# Reading a nanobody interface with AmpD, one mutation at a time

A glutamine on a helix of the target is a meeting point for the first and third binding loops (CDR1 and CDR3) of our starting nanobody. That target is the bacterial 1,6-anhydro-N-acetylmuramyl-L-alanine amidase AmpD, and the binder is a VHH of 122 residues.

Target sequence: MTESHFRIENGYLCGVEFCHSPNQDERPKNTSPRLIVIHSISLPPGEFGGSGVRRLFMNELDFNEHPFYSQIKGLKVSSHFFIDRHGEIIQFVSCLKRGWHAGESTWRGEPNCNNYSIGIELEGTETGIFEVDQYASLKKLCVALVDCYPIEAALGHSHIAIPKGRKQDPGANFDWSELSSLGGIDTPR

Starting binder: DVQLVESGGGLVQPGGSLRLSCAASGFTFKYFNMGWFRQAPGKEREFIGAISLSGGSTFYAVSVKGRFTISRDNSKNTLYLQMNSLRPEDTAVYYCAAFPEGDGEGDDYYYWGQGTLVTVSS

Modelled complex:
Amino acid sequence: MTESHFRIENGYLCGVEFCHSPNQDERPKNTSPRLIVIHSISLPPGEFGGSGVRRLFMNELDFNEHPFYSQIKGLKVSSHFFIDRHGEIIQFVSCLKRGWHAGESTWRGEPNCNNYSIGIELEGTETGIFEVDQYASLKKLCVALVDCYPIEAALGHSHIAIPKGRKQDPGANFDWSELSSLGGIDTPR
Amino acid sequence: DVQLVESGGGLVQPGGSLRLSCAASGFTFKYFNMGWFRQAPGKEREFIGAISLSGGSTFYAVSVKGRFTISRDNSKNTLYLQMNSLRPEDTAVYYCAAFPEGDGEGDDYYYWGQGTLVTVSS
Repeated sequence: MTESHFRIENGYLCGVEFCHSPNQDERPKNTSPRLIVIHSISLPPGEFGGSGVRRLFMNELDFNEHPFYSQIKGLKVSSHFFIDRHGEIIQFVSCLKRGWHAGESTWRGEPNCNNYSIGIELEGTETGIFEVDQYASLKKLCVALVDCYPIEAALGHSHIAIPKGRKQDPGANFDWSELSSLGGIDTPR
Repeated sequence: DVQLVESGGGLVQPGGSLRLSCAASGFTFKYFNMGWFRQAPGKEREFIGAISLSGGSTFYAVSVKGRFTISRDNSKNTLYLQMNSLRPEDTAVYYCAAFPEGDGEGDDYYYWGQGTLVTVSS
């Protein structure tokens, strides 16, 4: 009766859609995930429920579909996971591979957070609130990640991006207390 | 054609003030976090501060905190830098930048202006 937990096998979350993003490469030799980085994203900006995020991570944006898309032409980014407004998860990159989500970054004096992190994008805006179903899925995902990998912290993109202020996601309305039950994991206060 | 055009640079005495503007065109300004940088002769480009896409949050380098204020007007597609209590060490070319969405390793800012010179000298 306790079968509601997520399971990760060989870097893949079981039971969710997987879309192989071309925007990935190998982690440095002998590097395991130690950090979870929480992001927010909406494409078109401020709009939810479409395929914009999936198409961005797959290099499949139609630049004629929205004025913003032509402005990010050539952007090559991904995250390991995306969680939509209903809490549905898509995985784009194996947890064992390097996703391209952090940009220029540092954590505890260690640069290049893409090398050793898992990126999780929540559908949302940096000024909005997130849905209960998103937090429910995020907590289950984070438990599975902590069980599989030597995760030490969960932080926002804003906490690791350099220069300070370059990124502001997931925003001030993200409720970090939703992750406070993750044993042995540092989170922002 | 994406353009960021800084203006308002010039010669000012120590202790004086100057307001820089950065006019944006060719992209949807309100969707980008924005920042100011400067580069003094013979030095690397220095981050000065950033402002969120809504203007609700700002961040400043220690060297300018309390003296410089960043603001934006999304209806005019314009970024501003108010510089007060200027010092000779603030002499530099000042650049505005639009920050891209997060991306791969070693990413640079997506859009840069051409810069405007500020000289602080008696």

All structures and binding effects here are computed rather than measured. Numbering runs sequentially along each chain and follows no antibody scheme. Each step mutates the binder and compares the result with the parent sequence, the best design so far.

## Step 1: Pro100Asp

For the Pro100Asp variant, predicted affinity falls relative to the parent sequence. Pro100 in CDR3 only grazes target Lys167, and the variant cannot be placed on the target reliably. Proline restricts the backbone, so its value may lie in shaping the loop. Pro100 stays.

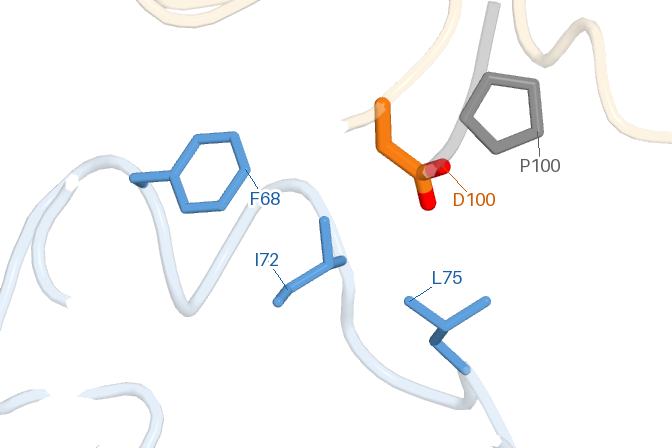
Pro100Asp with target Phe68, Ile72 and Leu75, showing the old side chain in gray, the new one in orange and target residues in blue. In every panel, a dashed line is a polar contact in that particular model; some don't hold up in repeat predictions, and the text doesn't count them.

## Step 2: Phe32Asp

For Phe32Asp, the model expects binding to fall. Phe32 in CDR1 rests against the target's helical Phe68 and Gln71. The variant's binding position is uncertain, but a small carboxylate is plausibly a poor substitute for a ring beside another ring. We keep Phe32.

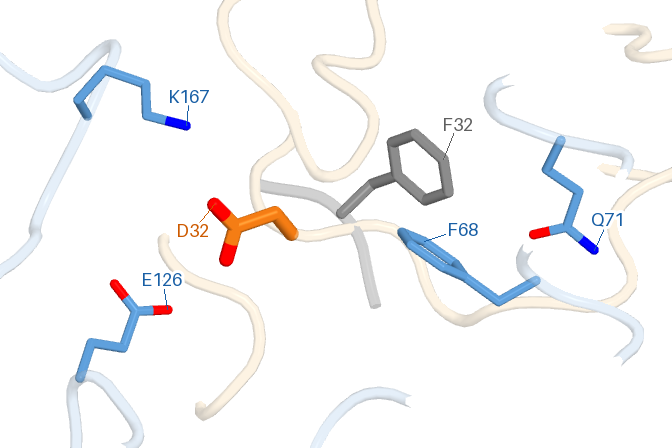
Phe32Asp, overlaid on the parent's pose, with target Phe68, Gln71, Glu126 and Lys167.

## Step 3: Asn33Lys

Asn33Lys in the binder is expected to lower affinity. Asn33 in CDR1 lightly touches target Glu126, Arg166, Lys167 and Gln168. Lysine could be repelled by the two basic residues, although the model gives no dependable arrangement in which to check this. Asn33 stays.

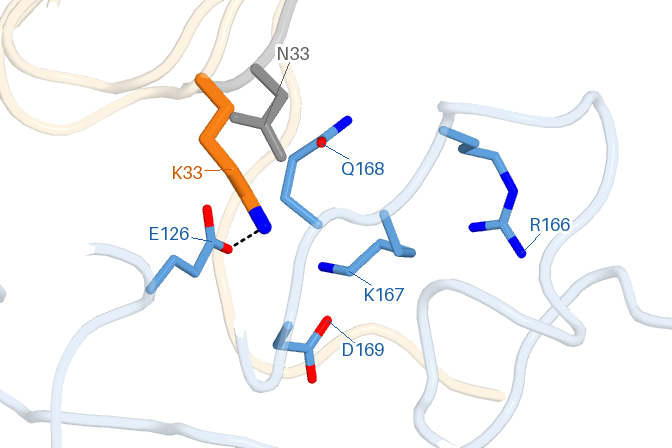
Asn33Lys with target Glu126, Arg166, Lys167 and Gln168.

## Step 4: Ser52Thr

For the Ser52Thr variant, computed affinity drops. Ser52 in CDR2 just reaches target Gln168, and with threonine the model settles on no clear complex. Branching next to the backbone may be awkward here, but the contacts do not establish a cause. The parent sequence is unchanged.

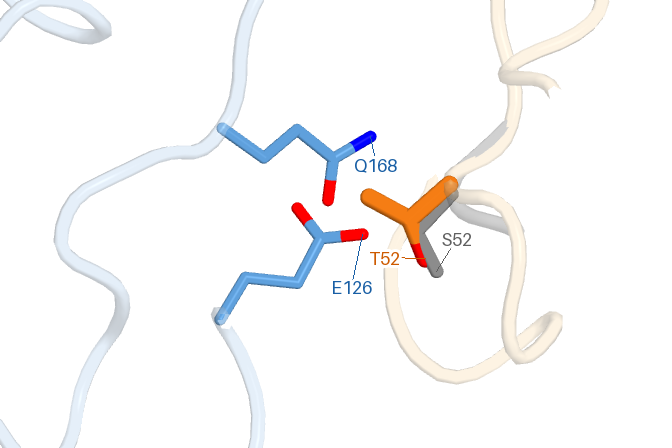
Ser52Thr, overlaid on the parent's pose, with target Glu126 and Gln168.

## Step 5: Tyr110Lys

For Tyr110Lys, the model expects weaker binding. Tyr110 in CDR3 has no consistent target partner in the parent sequence, and the variant's placement is unreliable, so contacts do not explain the loss. We keep the tyrosine.

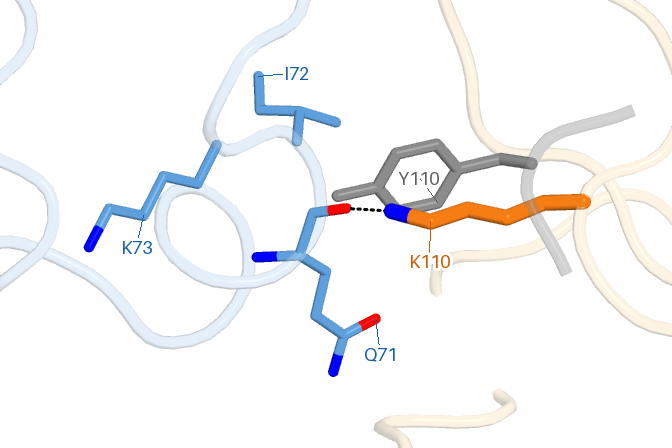
Tyr110Lys with target Gln71, Ile72 and Lys73.

## Step 6: Gly102Phe

Gly102Phe is expected to raise affinity greatly. The CDR3 glycine only brushes target Val77 and Lys167. Phenylalanine nestles among target Ile41, Leu43, Leu56, Phe68, Ile72, Leu75 and Val77. Filling this hydrophobic pocket shields nonpolar surface from water, which probably accounts for much of the gain.

Backbone hydrogen bonds change too. Binder Gly104 takes over from Asp103 in pairing with target Gly103 and also bonds to target Asn114, while binder Glu101 bonds to target Lys167. Binder Ala50 loses contact with target Gly165. Phe102 joins the parent sequence.

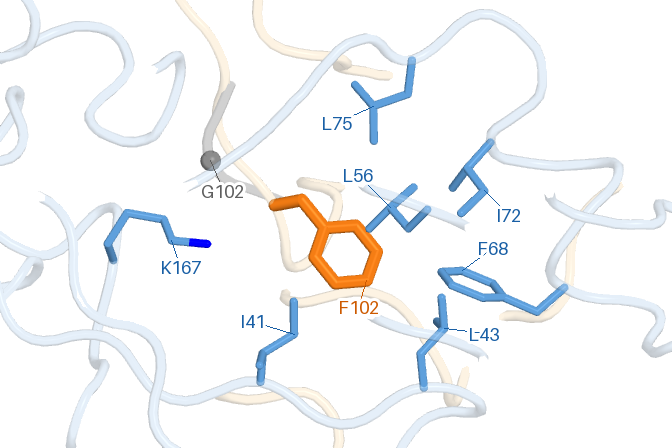
Gly102Phe with target Ile41, Leu43, Leu56, Phe68, Ile72 and Leu75.

## Step 7: Leu53Lys

For the Leu53Lys variant, predicted affinity rises. Leucine in CDR2 makes only marginal contact with target Glu126, whereas lysine forms a salt bridge with it. Matching the acid with a positive charge is the likely benefit.

Elsewhere, binder Asn33 gains a hydrogen bond to the backbone of target Arg166, and binder Ala50 and Ser52 settle against target Gly165 and Gln168, respectively. Binder Tyr31 loses target His66. Lys53 is carried forward.

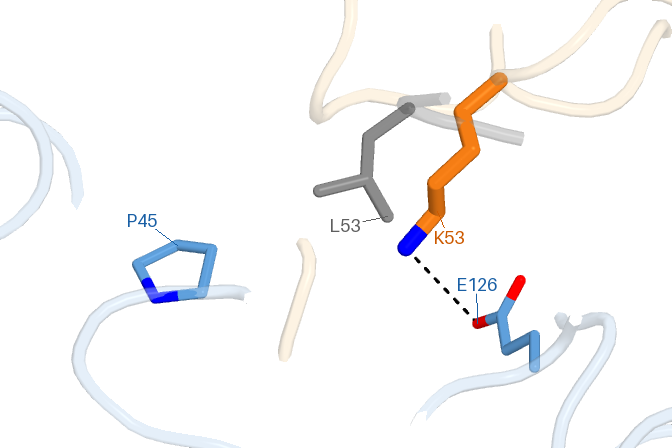
Leu53Lys with target Pro45 and Glu126.

## Step 8: Phe102Tyr

For Phe102Tyr, the model expects binding to hold. Tyrosine contacts the same pocket residues and adds a hydrogen bond to the backbone of target Ser42. That bond may only repay the cost of removing the hydroxyl from water. Phe102 stays.

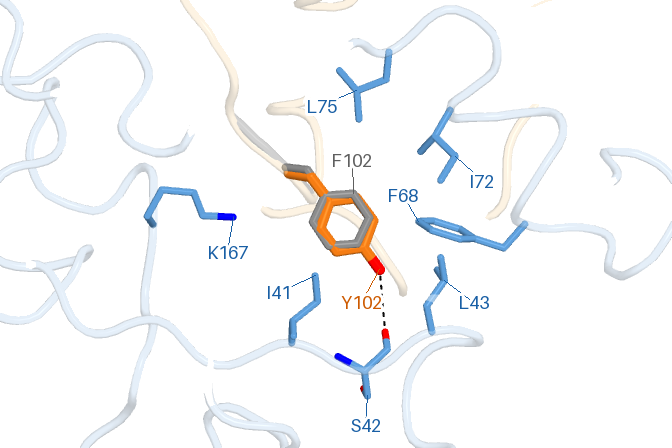
Phe102Tyr with target Ile41, Ser42, Leu43, Phe68, Ile72 and Leu75.

## Step 9: Glu105Tyr

Glu105Tyr is expected to lower affinity. The CDR3 glutamate forms a salt bridge with target Arg98 and lies against Trp100, close to the target's like-charged Asp25. Tyrosine retains only the tryptophan contact, and binder Asp103 loses target Lys167. The bridge appears to be worth more than relief from the nearby repulsion, and Glu105 remains.

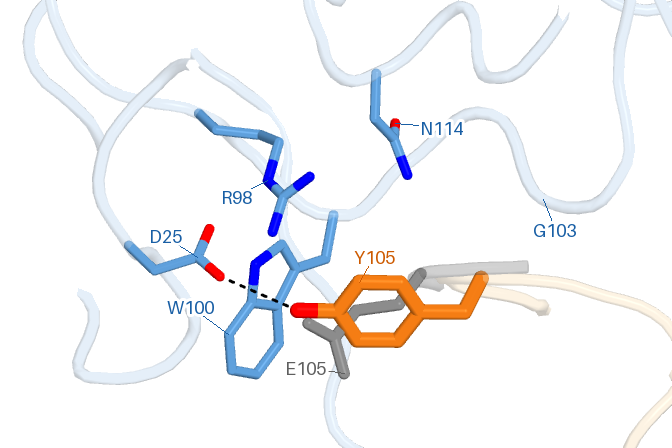
Glu105Tyr with target Asp25, Arg98 and Trp100.

## Step 10: Asp103Gly

For the Asp103Gly variant, modelled affinity falls. This CDR3 aspartate lies against target Ala102, Gly103, His157 and Lys167, with a hydrogen bond to His157 and a salt bridge to Arg166. Glycine leaves only glancing contacts, suggesting that the carboxylate is an important anchor. We keep Asp103.

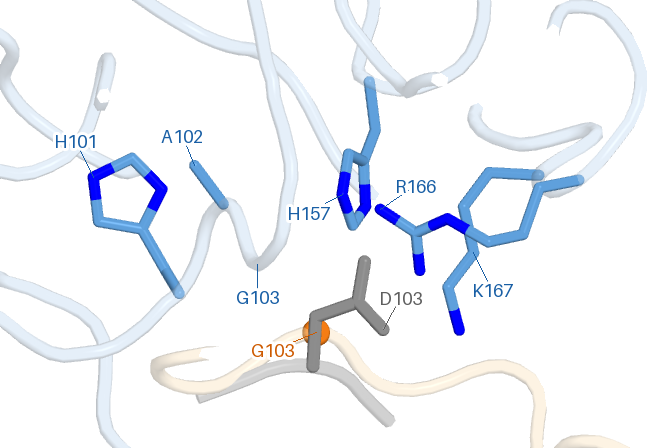
Binder Asp103Gly with target Ala102, Gly103, His157, Arg166 and Lys167.

## Step 11: Ser52Lys

For Ser52Lys, the model expects binding to fall sharply. Lysine trades serine's contact with target Gln168 for a salt bridge to Glu126, already the partner of binder Lys53. Binder Phe59 and Asp107 gain contacts with target Gln168 and Glu104, respectively.

CDR1, however, loosens: Tyr31 loses target Pro45, Phe32 loses target Phe68, and Asn33 loses its bond to target Arg166. Adjacent lysines competing for one acid may pull the binder out of register. A new salt bridge must be weighed against the whole interface, and this one is not carried forward.

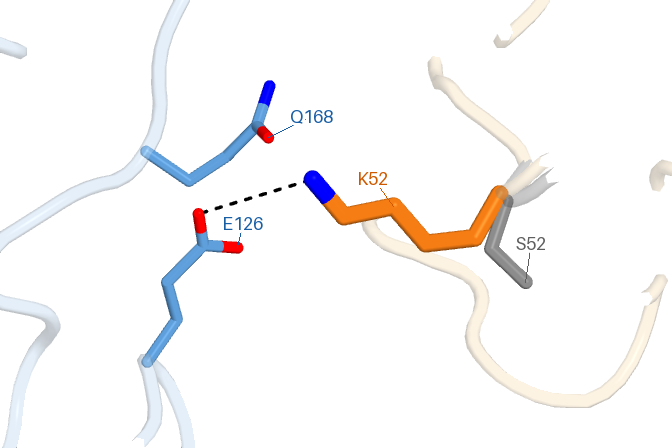
Ser52Lys, with the old binder overlaid on the new pose, beside target Glu126 and Gln168.

## Step 12: Ser52Gln

Ser52Gln is expected to leave affinity about the same. Glutamine keeps the contact with target Gln168 and hydrogen-bonds to the backbone of target Lys167. The backbone of binder Ser54 also bonds to Gln168, but binder Asp103 loses its contact with Lys167. These changes may roughly cancel, and the parent sequence stands.

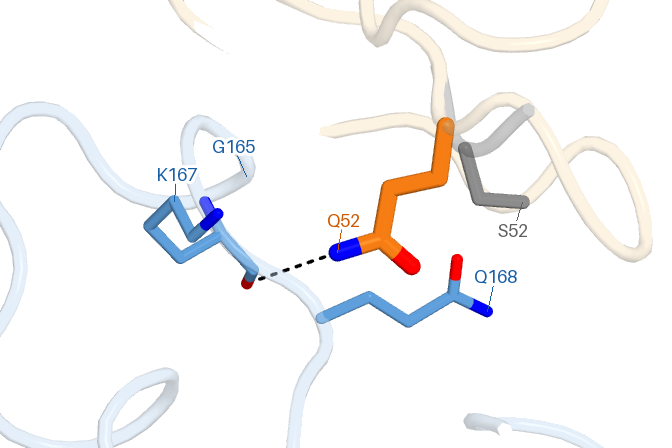
Ser52Gln with target Gly165, Lys167 and Gln168.

## Step 13: Phe99Ala

For the Phe99Ala variant, predicted affinity stays level. The CDR3 ring leans on target Arg166, which alanine scarcely reaches, and binder Tyr110 also loses that arginine. In possible compensation, binder Asp107 gains backbone hydrogen bonds with target Glu104 and Arg166, and framework Phe47 meets target Lys164. Phe99 seems dispensable but is retained.

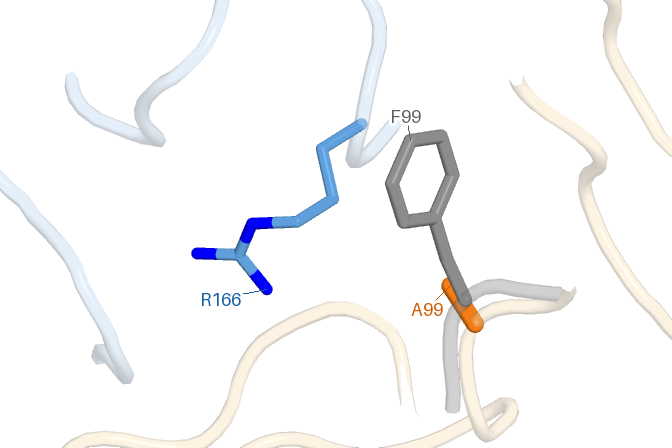
Phe99Ala with target Arg166.

## Step 14: Phe59Leu

For Phe59Leu, the model expects binding to weaken. Phe59 in CDR2 covers target Lys164 and Gly165, while leucine reaches only Lys164. A flat ring probably suits the exposed backbone at a glycine better than a branched chain does.

Binder Tyr31, Phe37 and Phe47 gain contacts, but CDR1 loses the backbone bond from Thr28 to target Gln71, along with Tyr31's contact with target Pro45 and Phe32's with target Phe68. Phe59 stays.

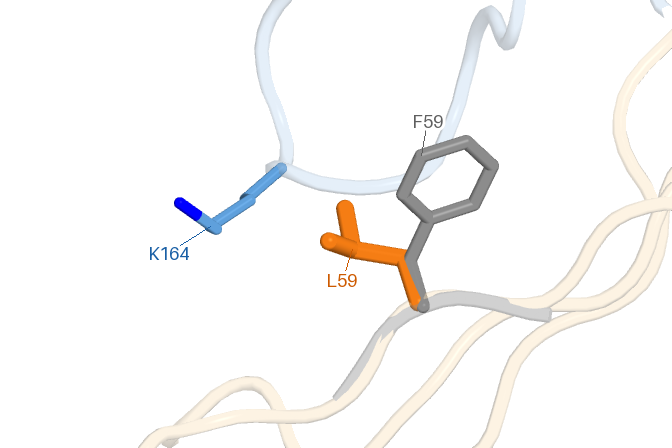
Phe59Leu, with the old binder overlaid on the new pose, beside target Lys164.

## Step 15: Ser52Tyr

Ser52Tyr is expected to raise affinity. Where serine touches only target Gln168, tyrosine spans Gly165 and Gln168 and hydrogen-bonds to the Gly165 backbone. Binder Tyr31 regains target His66, and binder Phe47 reaches Gly165. Binder Asn33, Ala50 and Asp103 lose their respective links to target Arg166, Gly165 and Lys167.

Size alone cannot explain this position. Unlike threonine, lysine or glutamine, tyrosine offers a flat face with a polar tip, which may suit this target loop. Tyr52 enters the parent sequence.

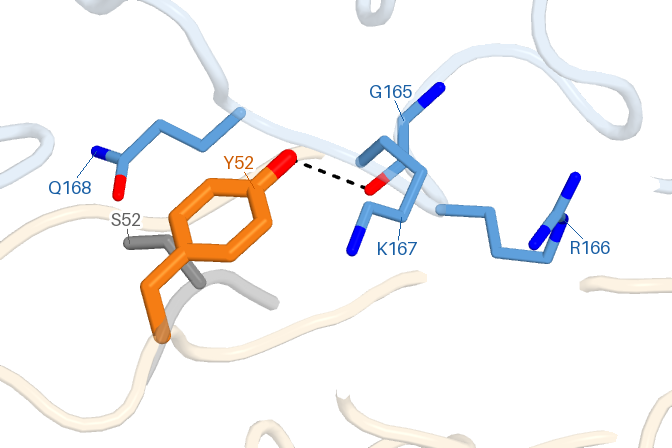
Ser52Tyr with target Gly165, Arg166, Lys167 and Gln168.

## Step 16: Glu101Pro

For the Glu101Pro variant, computed affinity rises. The CDR3 glutamate touches target Phe68 but puts negative charge near target Glu126. Proline keeps the Phe68 contact and the backbone bond to target Lys167, and adds target Ile72. Binder Tyr109 now meets target Leu75, although binder Asp108 loses a salt bridge to target Arg166.

Less repulsion, more nonpolar contact and a stiffer loop could all contribute. Pro101 is carried forward.

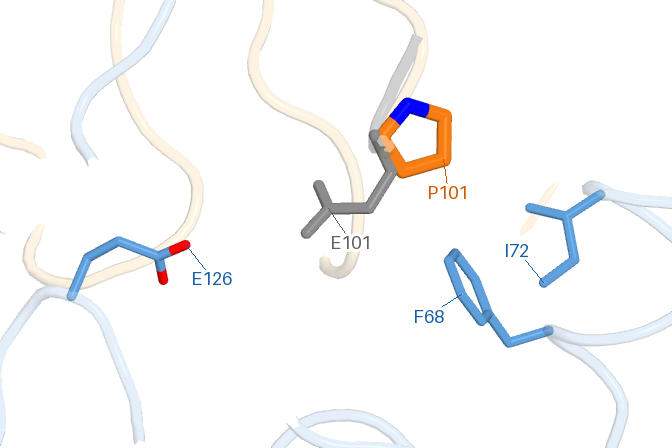
Glu101Pro with target Phe68, Ile72 and Glu126.

## Step 17: Phe59Tyr

Phe59Tyr is expected to leave affinity intact. Both rings cover target Lys164 and Gly165, and the hydroxyl adds no new interaction. Together with the leucine result, this suggests that the aromatic face is what matters. Phe59 remains.

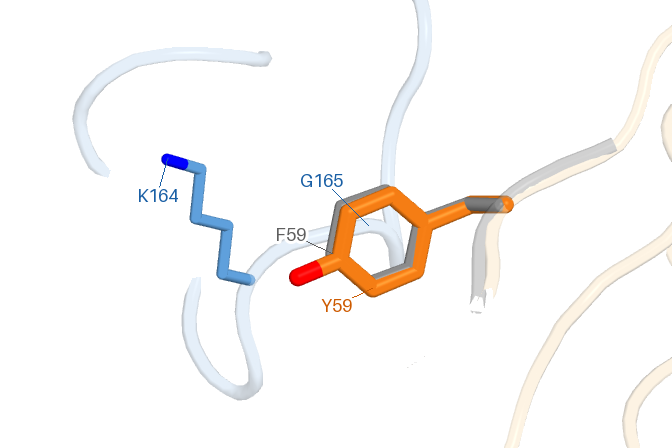
Phe59Tyr with target Lys164 and Gly165.

## The resulting design

The best design of the series carries Ser52Tyr, Leu53Lys, Glu101Pro and Gly102Phe. It is predicted to bind far better than the starting binder, and its interface is modelled with confidence.

Final binder: DVQLVESGGGLVQPGGSLRLSCAASGFTFKYFNMGWFRQAPGKEREFIGAIYKSGGSTFYAVSVKGRFTISRDNSKNTLYLQMNSLRPEDTAVYYCAAFPPFDGEGDDYYYWGQGTLVTVSS

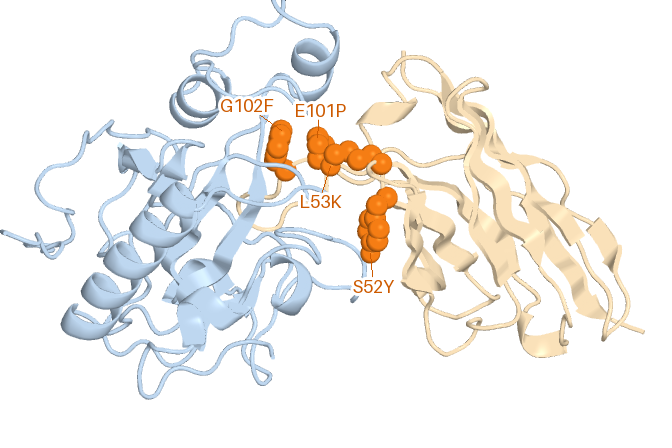
The whole final complex, with the target in pale blue, the binder in pale orange and side chains that differ from the start as orange spheres.

## What this target wants from a binder

Above all, the predictions favor an aromatic ring at binder position 102, either phenylalanine or tyrosine, to fill the target's hydrophobic pocket. Around it, CDR3 does best with proline at 101, aspartate at 103 facing target His157 and Arg166, and glutamate at 105 facing target Arg98.

In CDR2 they favor lysine at 53 opposite target Glu126, with tyrosine at 52 and an aromatic ring at 59 over the target loop around Gly165. In CDR1, Phe27, Thr28, Tyr31 and Phe32 hold the helix bearing target Phe68 and Gln71, although only Phe32 among these is tested.

The predictions argue against aspartate at binder positions 32 and 100, lysine at 33, 52 and 110, threonine at 52 and leucine at 59, and against giving up the acids at 103 and 105. An extra hydrogen bond or salt bridge is no guarantee of higher predicted affinity, especially when CDR1 loses its hold in the exchange.